The target is an immunoglobulin V-set domain-containing protein from Boreoeutheria: MRVNVGGHVRKFFVFDCCFTLSIPRILKGTMGGTLVIECRYSVGEEGHRKFWCRGPSWTDCVRVIEAAPMEGQEVRRGRVTLRDNPREHLFHVITEDLEEGDADIYWCGVER

The starting minibinder: DEAFRLAKGMLETERELARAVKSPEGTDEEIERLLRRLEEYAKQMEKWFRENGITDPDVIEAEMRELYRRLKQ

Predicted starting complex, target first:
């Protein structure tokens, strides 16, 4: 089988909500491609700050992007976009132009 | 105690996983093993909370934050 030299697959680990005991997801992305992550939250948390964070510990991870507690508006920072959908109690994190340095453990959720 | 032991296992496993993901030498097999181990700790912690009557997500979060705080001292 021939391998596409222009496409490299890297693994990304996403933990849903840093205070949940849910099972983390393994996500794969091609270098230069786009990765879309869905992060769900609870009813009543629509007005809470949403975050996307990287690092080995959910309590000390580094915030990559976050959105103020407002409507389902979109926030963009560099290659990363956070898009809230309060009606469905979820938000999406979209990372474009994936790089090898993006491989890490990530955490997503809401704050009070 | 049992909750502290479980949290220690979870934190150690998370740290090992981060290193394996970032390392060019990290294998898919090692990563899958670490994920299964983390899953086992998480299931046991959830069971511990349930057996101790702790089901409120806000209380669970507060307890988990305190356990992790103690581990990092």
């Amino acid at each position: 089988m021939r391998v596409n030299v222009g496409g490299h697959v890297r693994k990304f680990f996403v933990f849903d909500c840093c205070f949940t005991l849910s099972i983390p997801r393994i996500l794969k992305g091609t270098m230069g491609g786009t990765l879309v992550i869905e992060c769900r939250y609870s009813v009543g948390e629509e007005g809470h700050r949403k975050f996307w964070c990287r690092g080995p510990s959910w309590t000390d991870c580094v915030r990559v992007i976050e959105a103020a507690p407002m409507e389902g508006q979109e926030v963009r920072r560099g290659r990363v976009t956070l898009r809230d959908n309060p009606r469905e109690h979820l938000f999406h994190v979209i990372t474009e132009d994936l790089e090898e340095g993006d491989a890490d453990i990530y955490w997503c959720g809401v704050e009070r | 105690d049992e909750a502290f032991r479980l949290a220690k296992g979870m934190l150690e496993t998370e740290r090992e996983l981060a290193r394996a993901v970032k390392s060019p030498e990290g294998t898919d097999e090692e990563i899958e093993r670490l994920l299964r181990r983390l899953e086992e700790y998480a299931k046991q912690m959830e069971k511990w909370f349930r057996e101790n009557g702790i089901t409120d997500p806000d209380v669970i979060e507060a307890e988990m934050r305190e356990l992790y705080r103690r581990l990092k001292q």

The site spans strands and loops. Binder helices 1 and 2 meet the target's hydrophobic F13, F15, I26 and I105, with P56 and D104 nearby, while helix 3 lies against the target loop from S57 to D60. All binding calls rest on predicted structures, so poses and outcomes alike are computed, not measured. Each variant is compared with the parent, the best design so far.

The first variant, carrying E to I at position 39 and M to N at position 45, is predicted to underperform the parent. Residue 39 moves from target I23 to P24, and residue 45 leaves target L21, only grazing F19. The pose shifts, and neither swap can be blamed alone.

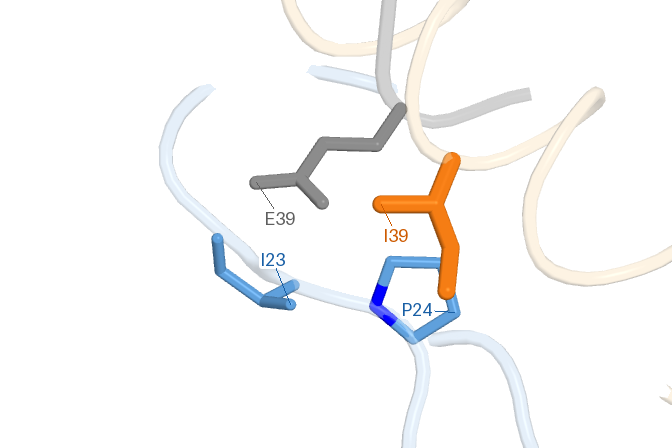
E to I at position 39 near target I23 and P24, with the old side chain gray, the new one orange and target residues blue. The close-ups each come from a single predicted structure, whose polar contacts are dashed; the discussion ignores those that don't recur across predictions.

With A to L at position 18 and K to I at position 22, the modelled binder is seemingly far weaker. The parent's A18 sits against target P56 and I105, and its K22 forms a salt bridge with target D104. No reliable pose emerges; crowding or the lost charge could be responsible.

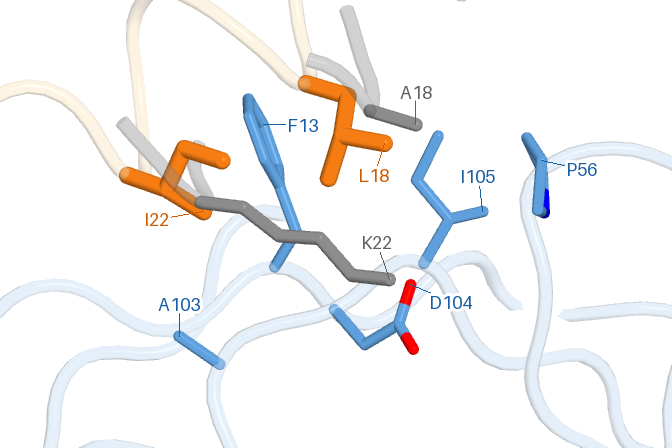
A to L at position 18 and K to I at position 22, near target P56, D104 and I105.

Here A to G at position 18 and M to L at position 45 keep predicted binding steady. G18 leaves target P56 and only brushes I105, while L45 scarcely reaches target L21. The lost packing seems dispensable.

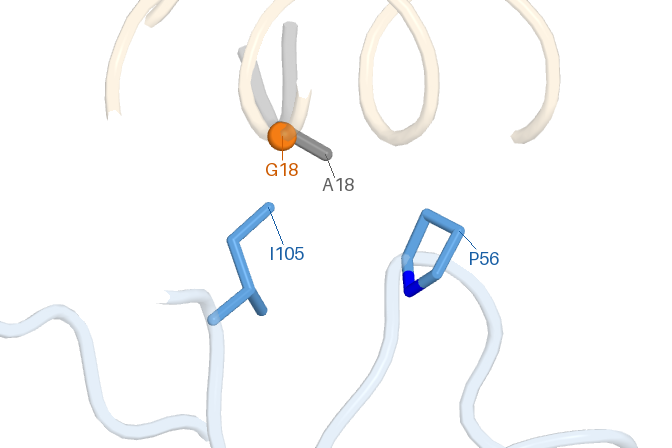
A to G at position 18, near target P56 and I105.

Model output for L to Y at position 35 and K to H at position 72: essentially unaltered binding. Y35 keeps the leucine's contacts with target F13, P24 and I26 and adds a hydrogen bond to the P24 backbone. H72 keeps only a hydrogen bond to target D60, losing the salt bridge and the bonds to S57 and T59. Gain and loss may cancel.

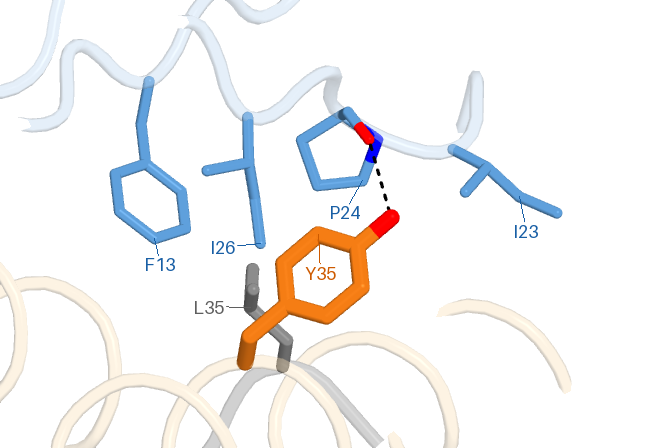
L to Y at position 35, near target F13, P24 and I26.

Logged K to F at position 22 and K to R at position 72. Predicted affinity: worsened. The model finds no dependable pose. Arginine keeps the charge facing target D60, whereas phenylalanine puts a bulky nonpolar ring by target D104, making it the likelier, though unproven, cause.

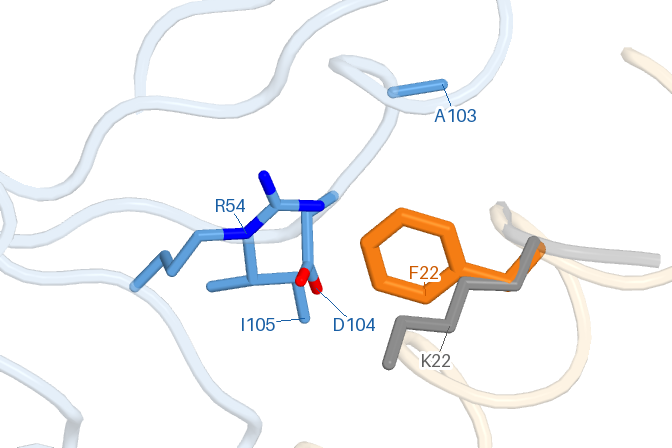
K to F at position 22, laid onto the parent's pose, near target R54, D104 and I105.

Carrying A to V at position 18 and A to D at position 42, the binder is predicted to fall far below the parent. Again the pose is unresolved. Valine may fit poorly by target P56 and I105, or aspartate may be unwelcome where A42 meets the target's nonpolar L21.

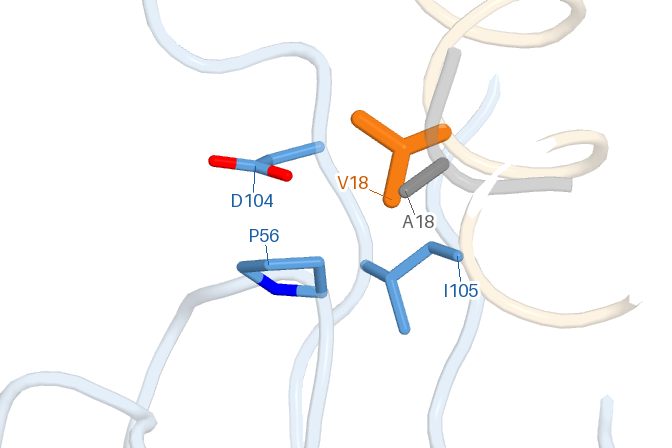
A to V at position 18, near target P56, D104 and I105.

The variant with E to D at position 39 and M to F at position 64 is seemingly weaker in the model. F64 keeps target W58 and adds F19, but D39 slips from target I23 to P24, and helix 1 loses contacts as the pose shifts. Both swaps at 39 accompany a shift, suggesting that glutamate helps position the binder.

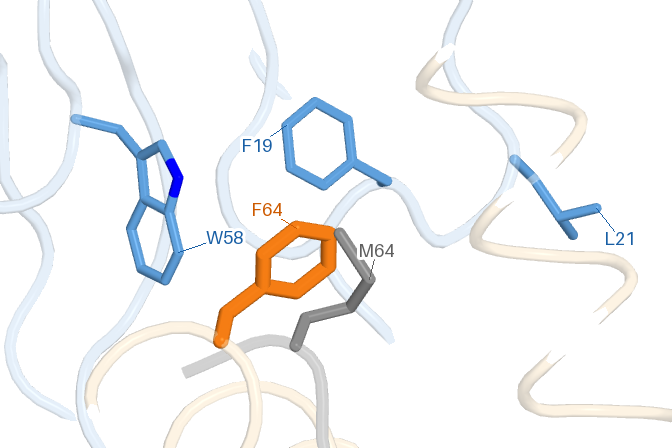
M to F at position 64, near target F19, L21 and W58.

Here E to G at position 14 and L to F at position 17 leave predicted binding level. G14 gives up target W107, while F17 covers the same target F13, F15 and I105 as leucine. This greasy patch appears to accept either hydrophobic side chain.

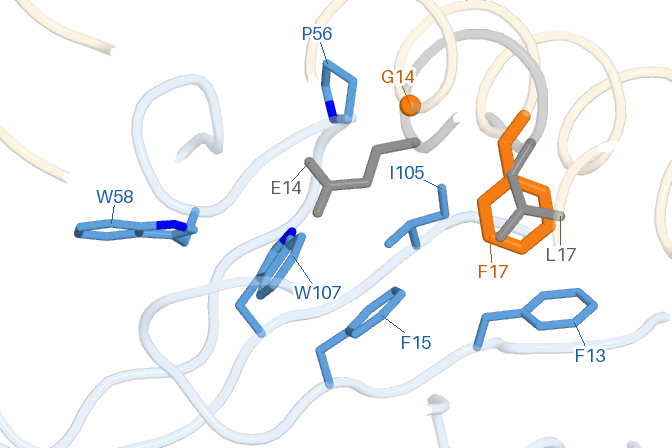
E to G at position 14 and L to F at position 17, near target F13, F15, I105 and W107.

Model output for A to T at position 18 and M to V at position 45: about the same binding. In a shifted pose, T18 keeps target P56 but loses I105, and V45 moves from target L21 to F19. Threonine is close to valine in size, so bulk alone probably does not explain the valine variant.

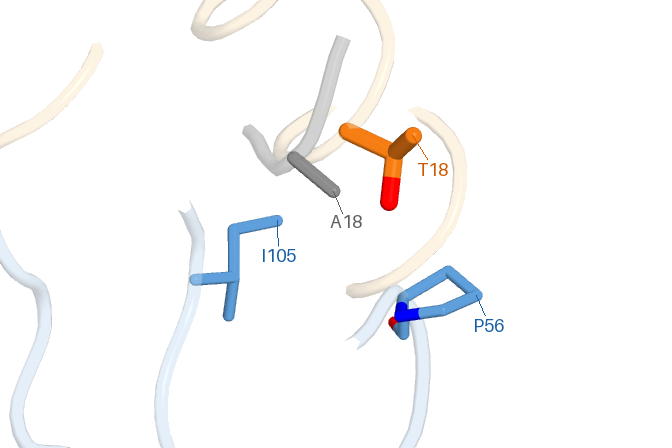
A to T at position 18, near target P56 and I105.

Logged L to R at position 17 and D to Q at position 58. Predicted affinity: much worsened. No trustworthy pose forms. Arginine would push a charge into the target's F13, F15 and I105 patch, and glutamine cannot keep the salt bridge to target R112. Either could hurt.

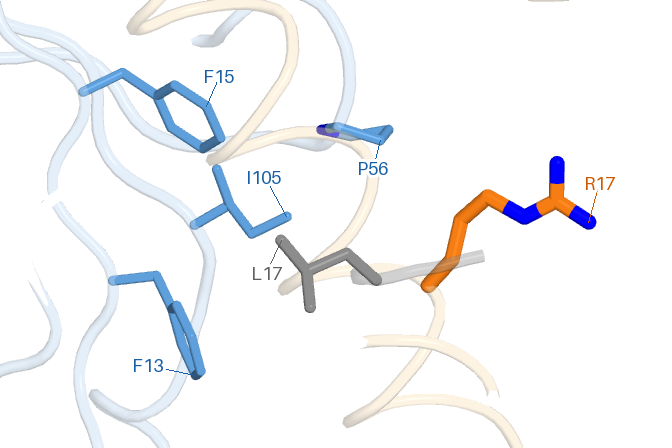
L to R at position 17, laid onto the parent's pose, near target F13, F15 and I105.

With A to S at position 18 and L to F at position 35, the binder is predicted to outperform the parent. S18 retains target P56 and I105 and adds a hydrogen bond to D104. F35 retains target F13, P24 and I26 and also reaches R25. Each plausibly helps by extending an existing fit, though their shares are unknown. This variant becomes the parent.

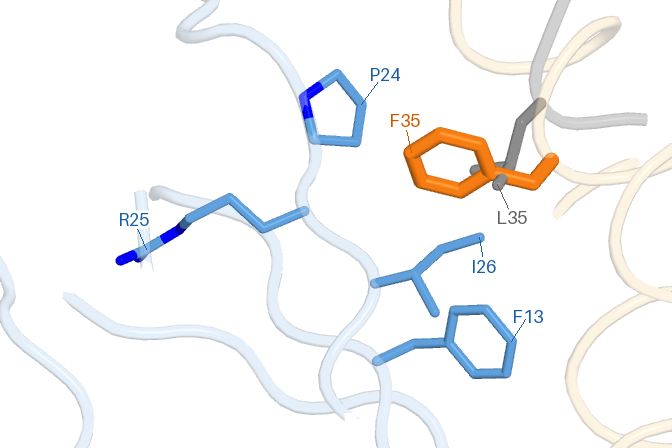
L to F at position 35, near target F13, P24, R25 and I26.

Modelled with V to Q at position 21 and M to I at position 45, the binder is seemingly weaker. Q21 hydrogen-bonds to target D104 but gives up packing on F13 and A103 and a backbone bond to R10. I45 loses target L21. Since other swaps at 45 are tolerated, the longer, polar Q21 is the likelier cause.

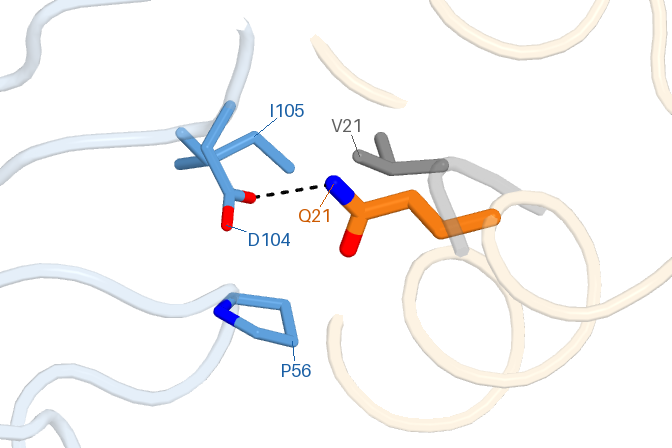
V to Q at position 21, with the old binder laid onto the new pose, near target P56, D104 and I105.

Here V to A at position 21 and R to Y at position 65 hold predicted binding steady. A21 loses target A103 but keeps F13, D104 and the backbone bond to R10. Y65 rests on target W58, as arginine does, and adds T59. A small nonpolar residue seems sufficient at 21.

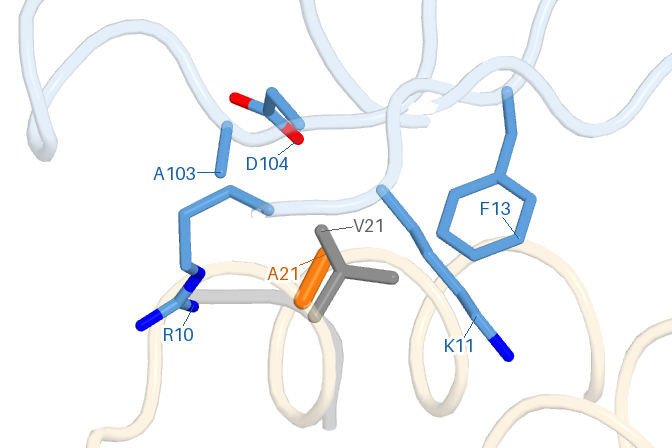
V to A at position 21, near target R10, F13, A103 and D104.

Model output for E to S at position 14 and R to I at position 15: improved binding. S14 trades target W107 for P56, and I15 packs against that proline, which arginine only skims. Binder L11 also gains target S57. The shorter side chains may let helix 1 settle against this loop. Both swaps carry forward into the new parent.

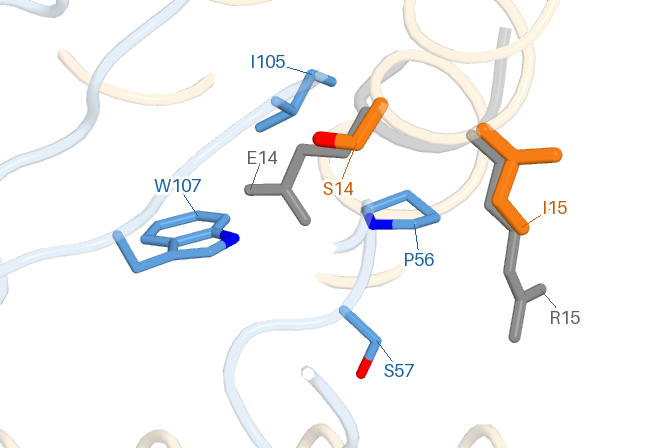
E to S at position 14 and R to I at position 15, near target P56, S57 and W107.

Logged S to D at position 14 and L to N at position 38. Predicted affinity: maintained. D14 keeps target P56 and adds I105 and W107, while N38 nearly loses the leucine's contact with target F15. The effects may offset, and the parent stays.

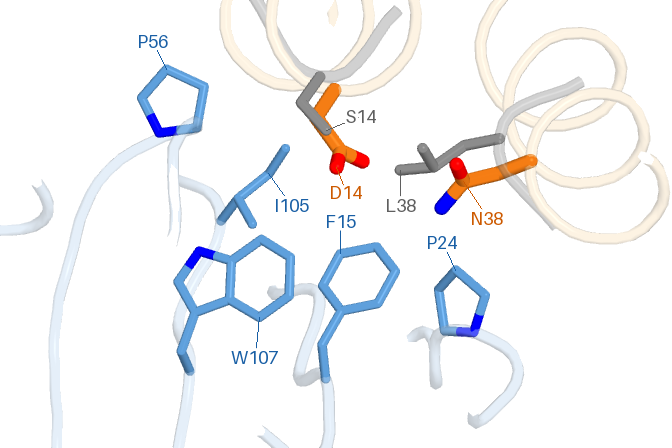
S to D at position 14 and L to N at position 38, near target F15, P56, I105 and W107.

Carrying S to I at position 14 and Y to F at position 68, the binder is predicted to underperform the parent. I14 reaches target F15, I105 and W107 as well as P56, but binder L11, I15 and S18 each lose a contact, perhaps displaced by its branched bulk. F68, lacking the hydroxyl, keeps target W58 but loses T59.

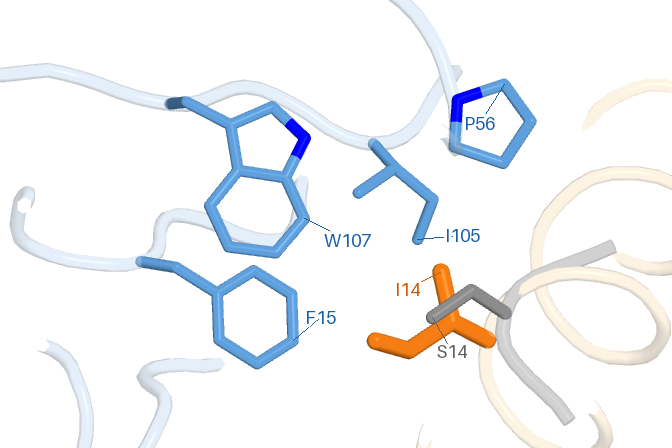
S to I at position 14, near target F15, P56, I105 and W107.

The best design carries S14, I15, S18 and F35 and is predicted to bind far better than the start, with a confidently modelled interface: DEAFRLAKGMLETSIELSRAVKSPEGTDEEIERLFRRLEEYAKQMEKWFRENGITDPDVIEAEMRELYRRLKQ

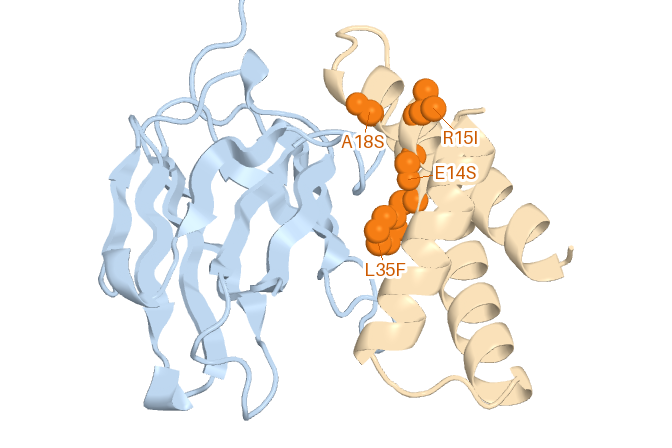
The final complex, target pale blue and binder pale orange, with side chains that differ from the start as orange spheres.

For this target, the predictions favor a hydrophobic center: leucine or phenylalanine at binder position 17, valine or alanine at 21, and phenylalanine at 35, together covering target F13, P24, I26 and I105. Beside target P56 they favor serine at 14, isoleucine at 15 and serine at 18, where the hydroxyl can reach target D104. Around the rim, the best design keeps K22 by target D104, E39 on target I23, and M64, Y68 and K72 along the target's W58 to D60 loop.

Since swaps come in pairs, the cautions are inferences. The predictions disfavor charge at 17, leucine or valine at 18, glutamine at 21, isoleucine at 14, hydrophobic replacements for K22 and changes to E39. Extra contacts at one position seem to help little when neighboring residues lose theirs.